Designing a minibinder against ribosomal protein bL21

The target was bacterial large ribosomal subunit protein bL21: MYAVIEAAGRQYRVELGETVKMEKIASEPGTPIVFDKVLVVTTDAGTQIGKPYVLDAKVSGTIVRTTRDRKIRVFTYKNKTTHKKLIGHRQTSTYVKITEIG

The starting binder had 76 residues: GEEEEEEEEENRRFFKYVLNNMEIIYDIVKEDGFSEEQIEQAIENIRELIEERAKSPFQLKIGLKKVELLRKLLLQ

The two are predicted to dock like this:
């Protein structure tokens, strides 16, 4: 049993009981969250494909943690242009445990 | 200039969204063995999302072209 959901501007394939790494979600650890944009859901009854979202389907999870941006790109091997500028993007990920699908 | 950089970043976000969706669909079609009808439904899902989210004729045209290539790959 799995689902394909859309959250935080991206799609995720999720399974029941999985902890999924997602783009930043502004919620504290322990907070329940519901994803109502379900693109595909597969159950014992079969596969439902949305148009574009499956009606009455949702995926529930719990926020486990959020990691903070690390400036790892400072050590990126670069040997070109003199005008190159390091622009730090936040590398923030939110880990969500999937507690219910359907 | 700044307008060109902003347009490039928006295009990058849009196509990342499209390609991420396409990659997931390809994987589940191959793993679960979707029927041709299910493949067509999944392709139409992606097509509709592209139409909803494209912010320029360029994004729309290229996005739909990529999805059609995926459709042909899955139905061969």
């Amino acid at each position: 049993m799995y689902a394909v959901i859309e959250a935080a501007g991206r799609q995720y394939r999720v399974e029941l009981g999985e902890t999924v790494k997602m783009e930043k979600i502004a919620s504290e650890p322990g907070t329940p969250i519901v994803f109502d944009k379900v693109l595909v859901v597969t159950t014992d009854a079969g596969t439902q494909i949305g148009k574009p979202y499956v009606l009455d389907a949702k995926v529930s999870g719990t926020i486990v943690r959020t990691t903070r941006d690390r400036k790892i790109r400072v050590f990126t091997y670069k040997n070109k242009t003199t005008h190159k500028k390091l622009i730090g993007h936040r590398q923030t990920s939110t880990y969500v445990k999937i507690t219910e699908i359907g | 200039g700044e307008e060109e950089e902003e347009e490039e970043e928006e295009n990058r976000r849009f196509f990342k969204y499209v390609l991420n969706n396409m990659e997931i669909i390809y994987d589940i079609v191959k793993e679960d063995g979707f029927s041709e009808e299910q493949i067509e439904q999944a392709i139409e899902n992606i097509r509709e999302l592209i139409e909803e989210r494209a912010k320029s004729p360029f994004q729309l045209k290229i996005g739909l072209k990529k999805v059609e290539l995926l459709r042909k790959l899955l139905l061969q």

The site was a set of target strands and neighboring loops, covered by two binder helices. Helix 1 lay along target Y2, V4, E6, R10 to R13 and V40. Helix 2 met target E6, L39 and I49 to Y53, and the binder's connecting loop reached target T47 and I49.

All structures and outcomes here came from prediction, and none from experiment. Each step edited the best design so far, called the template, and was compared with it.

Step 1 changed A to R at position 42, where the binder's helix 2 alanine grazed target I49. The result was a large predicted loss. No reliable pose emerged, perhaps because a long, charged side chain fitted poorly beside this nonpolar patch.

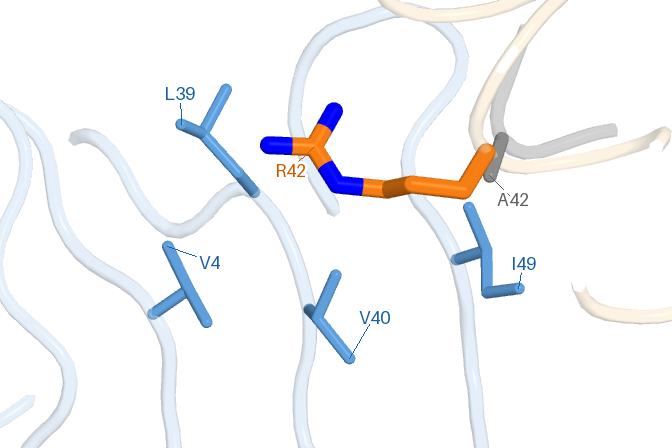
A to R at position 42 near target V4, L39, V40 and I49, with the old side chain gray, the new one orange and target residues blue. Throughout, dashed lines are the polar contacts of just the one model drawn; the discussion ignores those that don't recur across predictions.

Step 2 changed Q to M at position 38, a helix 2 site resting against target I49. Predicted affinity was about the same, and the template stayed. Methionine leaned on target T47 instead, apparently trading one contact for another of similar value.

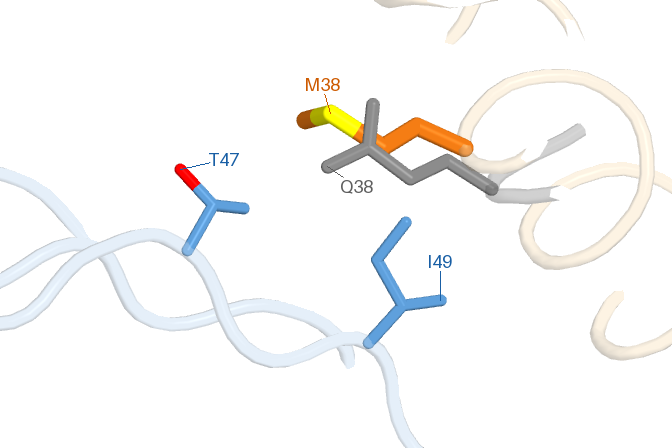
Q to M at position 38, with target T47 and I49.

Step 3 combined N to D at position 20 with I to H at position 24, both in helix 1. The asparagine had hydrogen-bonded to target R10 and Q11, and the isoleucine had nestled against target V4, Q11 and Y12. The pair was predicted to destabilize the complex greatly, leaving no dependable pose. A polar ring may have suited the isoleucine's niche badly, though either edit could have contributed.

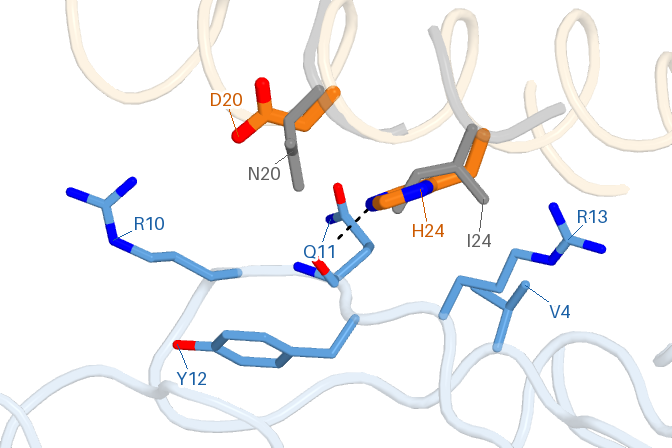
N to D at position 20 and I to H at position 24, with target V4 and R10 to R13.

Step 4 changed Q to Y at position 38, again replacing the glutamine on target I49. Predicted affinity was far lower, and the binder's placement became uncertain. Since flexible methionine had been tolerated, the rigid ring was probably hard to accommodate.

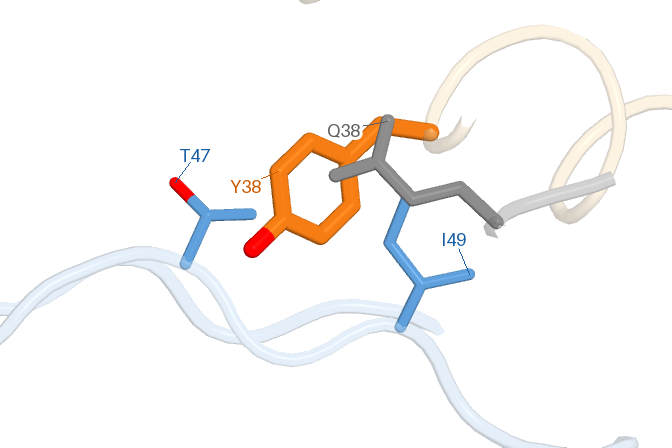
Q to Y at position 38, with target T47 and I49.

Step 5 changed F to V at position 34, the loop residue covering target T47 and I49. This brought a large predicted loss. Valine reached only T47, and although binder Q38 gained a hydrogen bond to that residue's backbone, binder Y17 lost target E6 and binder I24 lost target Y12. The larger ring may have helped seat the whole binder.

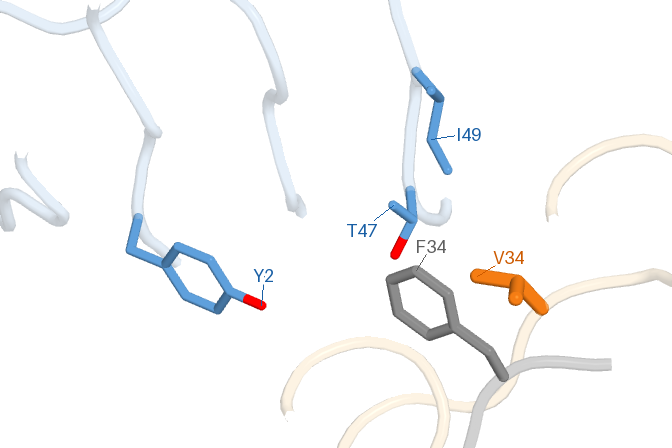
F to V at position 34, with target Y2, T47 and I49.

Step 6 paired I to E at position 25 with E to K at position 48. The helix 1 isoleucine had brushed target V40, and the helix 2 glutamate had skimmed target K51 and P52. Predicted affinity was much lower, with no trustworthy pose. A charge near V40 or a lysine beside K51 could each have been unfavorable.

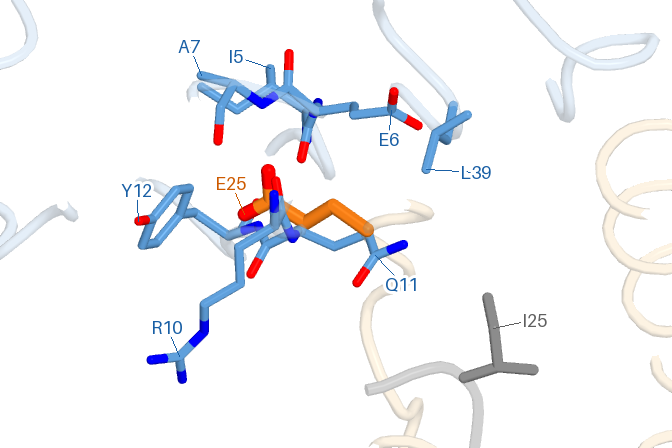
I to E at position 25, overlaid on the template's pose, with target I5 to A7, R10 to Y12 and L39.

Step 7 changed R to A at position 53 in helix 2. The arginine had formed a salt bridge with target E6 and a hydrogen bond with target Y53, while lying near the like charge of target K37. The edit was predicted to destabilize the complex severely. No convincing pose remained, probably because alanine could reach neither polar partner.

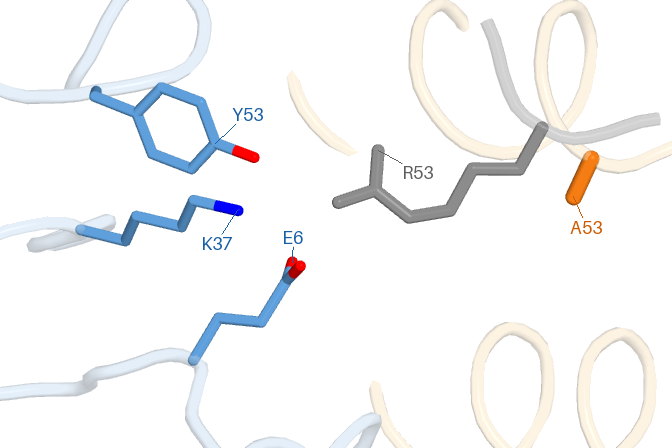
R to A at position 53, overlaid on the template's pose, with target E6, K37 and Y53.

Step 8 joined N to D at position 20 with A to I at position 42, replacing the hydrogen-bonding partner of target R10 and Q11 and the alanine beside target I49. It was a predicted loss. Isoleucine settled against I49, but aspartate only grazed R10. Binder N45 and R53 also lost hydrogen bonds to target P52 and Y53, respectively. Aspartate lacks asparagine's donor group, and the added bulk may have shifted helix 2; the two effects were not separated.

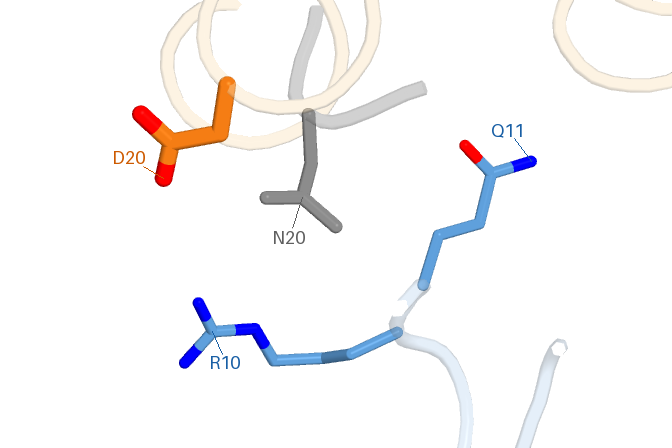
N to D at position 20, with target R10 and Q11.

Step 9 changed I to Q at position 28 and F to L at position 34. The helix 1 isoleucine had sat against target Y2, R13 and V40, and the phenylalanine against target T47 and I49. A large predicted loss followed, without a credible pose. Weakening two neighboring hydrophobic contacts at once was a plausible cause.

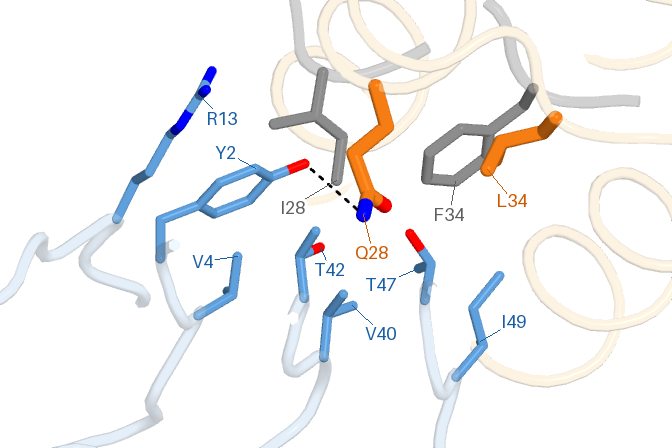
I to Q at position 28 and F to L at position 34, with target Y2, V4, R13, V40, T42, T47 and I49.

Step 10 changed D to E at position 32, where the helix 1 aspartate both touched and hydrogen-bonded to target Y2. Predicted affinity was lower. Glutamate still lay against the tyrosine but made no hydrogen bond, suggesting that the extra methylene misplaced the carboxylate.

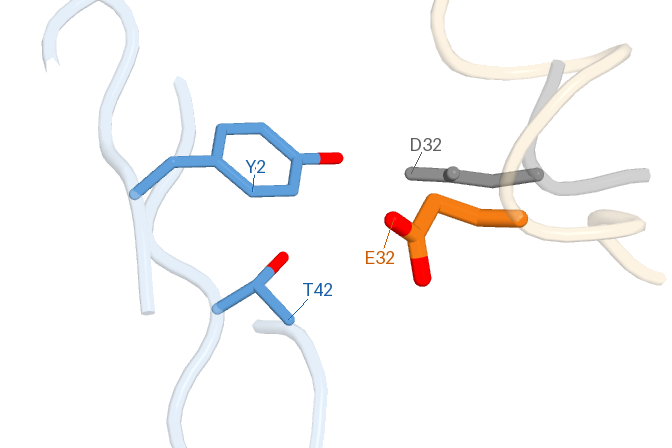
D to E at position 32, with target Y2 and T42.

Step 11 combined N to E at position 45 with E to Y at position 48. The helix 2 asparagine had rested on target P52 and hydrogen-bonded to the backbone of target G50 and P52, while the glutamate had lightly touched target K51 and P52. Together they were predicted to destabilize the complex heavily, and the pose was unresolved. Glutamate cannot donate hydrogen bonds to backbone carbonyls, which may have mattered, but the tyrosine's share was unknown.

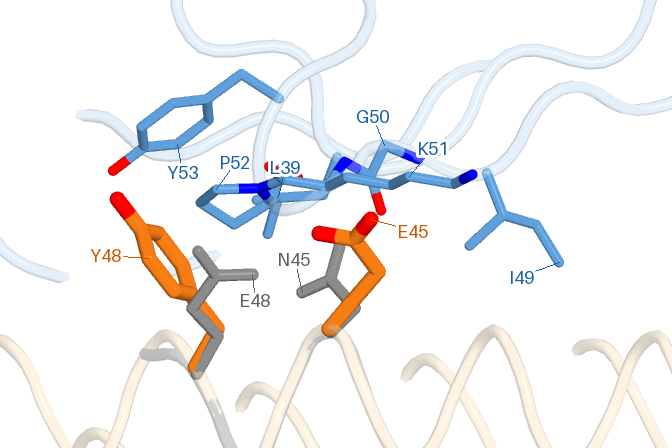
N to E at position 45 and E to Y at position 48, overlaid on the template's pose, with target L39 and I49 to Y53.

Step 12 changed E to L at position 48, replacing only the glutamate at the fringe of target K51 and P52. This was a predicted gain, and the variant became the template. Leucine packed against both residues, probably because the proline ring and the lysine's hydrocarbon stem offered a nonpolar surface. The lysine and tyrosine tried here earlier had come with other edits, so they offered no clean comparison.

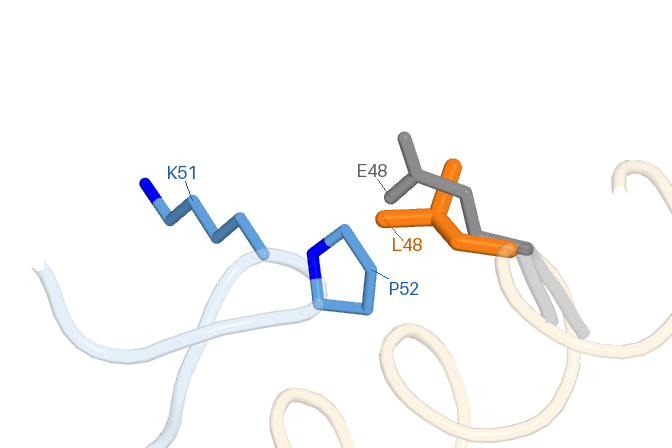
E to L at position 48, with target K51 and P52.

Step 13 changed Y to F at position 17 and E to L at position 31, both in helix 1. The tyrosine had hydrogen-bonded to target E6 and lain against E6 and Q11; the glutamate had formed a salt bridge with target R13. Predicted affinity was lower. Phenylalanine kept only Q11, leucine found no lasting partner, and binder I28 lost touch with target R13. Either missing polar link could have explained the result.

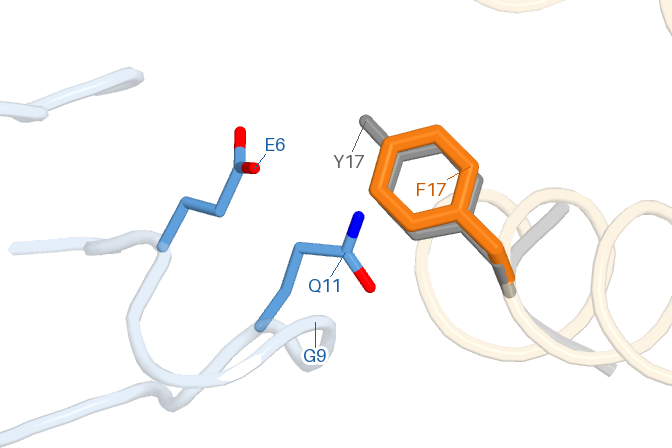
Y to F at position 17, with target E6, G9 and Q11.

Step 14 changed Y to E at position 17, removing the same contacts with target E6 and Q11. The edit was predicted to destabilize the complex. Glutamate merely brushed target G9 and Q11, and binder K16 came near the like-charged target R10. Both replacements at position 17 had lacked a hydroxyl for E6, which pointed to that bond as useful.

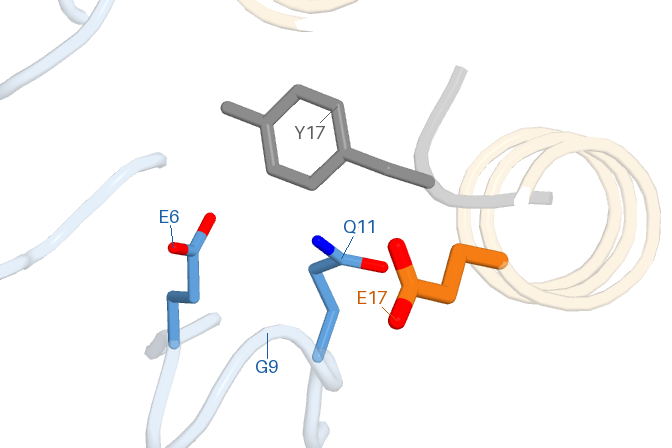
Y to E at position 17, with target E6, G9 and Q11.

Step 15 changed R to Y at position 53, where the template's arginine formed the salt bridge with target E6. Predicted affinity was essentially unchanged, so the template was kept. The new tyrosine lay against target E6 and hydrogen-bonded to it and to target Y53. Set beside the alanine result, this suggested that reach and hydrogen bonding mattered more than charge.

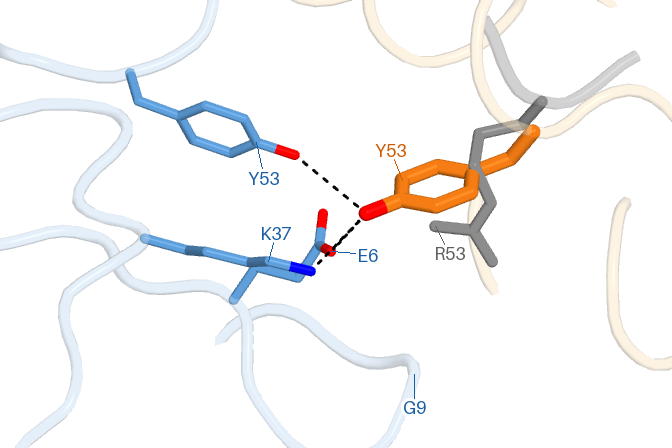
R to Y at position 53, with target E6, G9, K37 and Y53.

Step 16 paired N to S at position 21 with G to N at position 33. The helix 1 asparagine had touched target Q11 and hydrogen-bonded to it through its own backbone; the loop glycine had no stable target contact. The pair was predicted to stabilize the complex and was carried forward. Serine hydrogen-bonded to Q11, while the new asparagine found no steady partner. Binder E52 gained a hydrogen bond to target Y53, and binder Y17 moved from target Q11 to G9. Binder N20 lost one hydrogen bond to Q11, and binder I28 left target R13. These mixed changes did not clearly explain the gain or assign it to either edit.

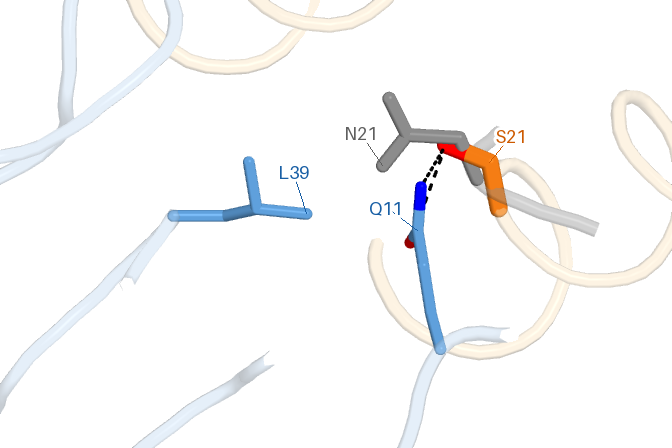
N to S at position 21, with target Q11 and L39.

The best design carried S21, N33 and L48, with a confidently modelled interface and higher predicted affinity than the start: GEEEEEEEEENRRFFKYVLNSMEIIYDIVKEDNFSEEQIEQAIENIRLLIEERAKSPFQLKIGLKKVELLRKLLLQ

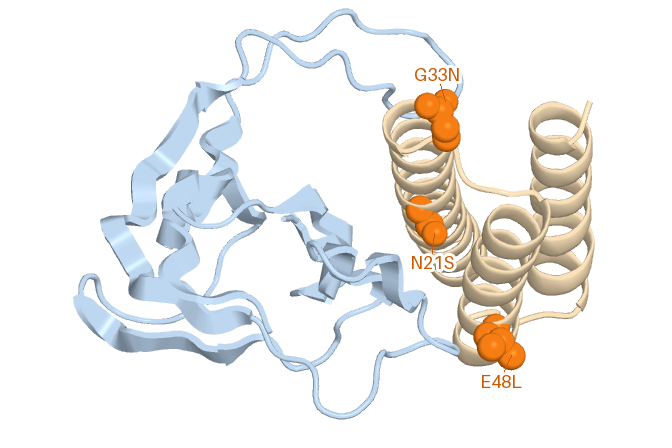
The final complex, with the target pale blue, the binder pale orange and the side chains that differ from the start as orange spheres.

The predictions favored a hydrophobic center: binder I24 on target V4, Q11 and Y12, I28 on target Y2 and V40, the large F34 on target I49, and L48 and L49 around target P52. Around it they favored well-placed polar groups: binder Y17 and a long hydrogen-bond donor at 53 for target E6, the short D32 for target Y2, and the amides N20 and N45 for the target backbone. Binder E31 against target R13, and S21 with N33, also belonged to the best design, though some of these preferences rested only on paired edits or modelled contacts. The predictions argued against arginine at 42, tyrosine at 38, valine at 34, glutamate at 17 or 32 and alanine at 53, and less directly against polar replacements at 24, 25 and 28.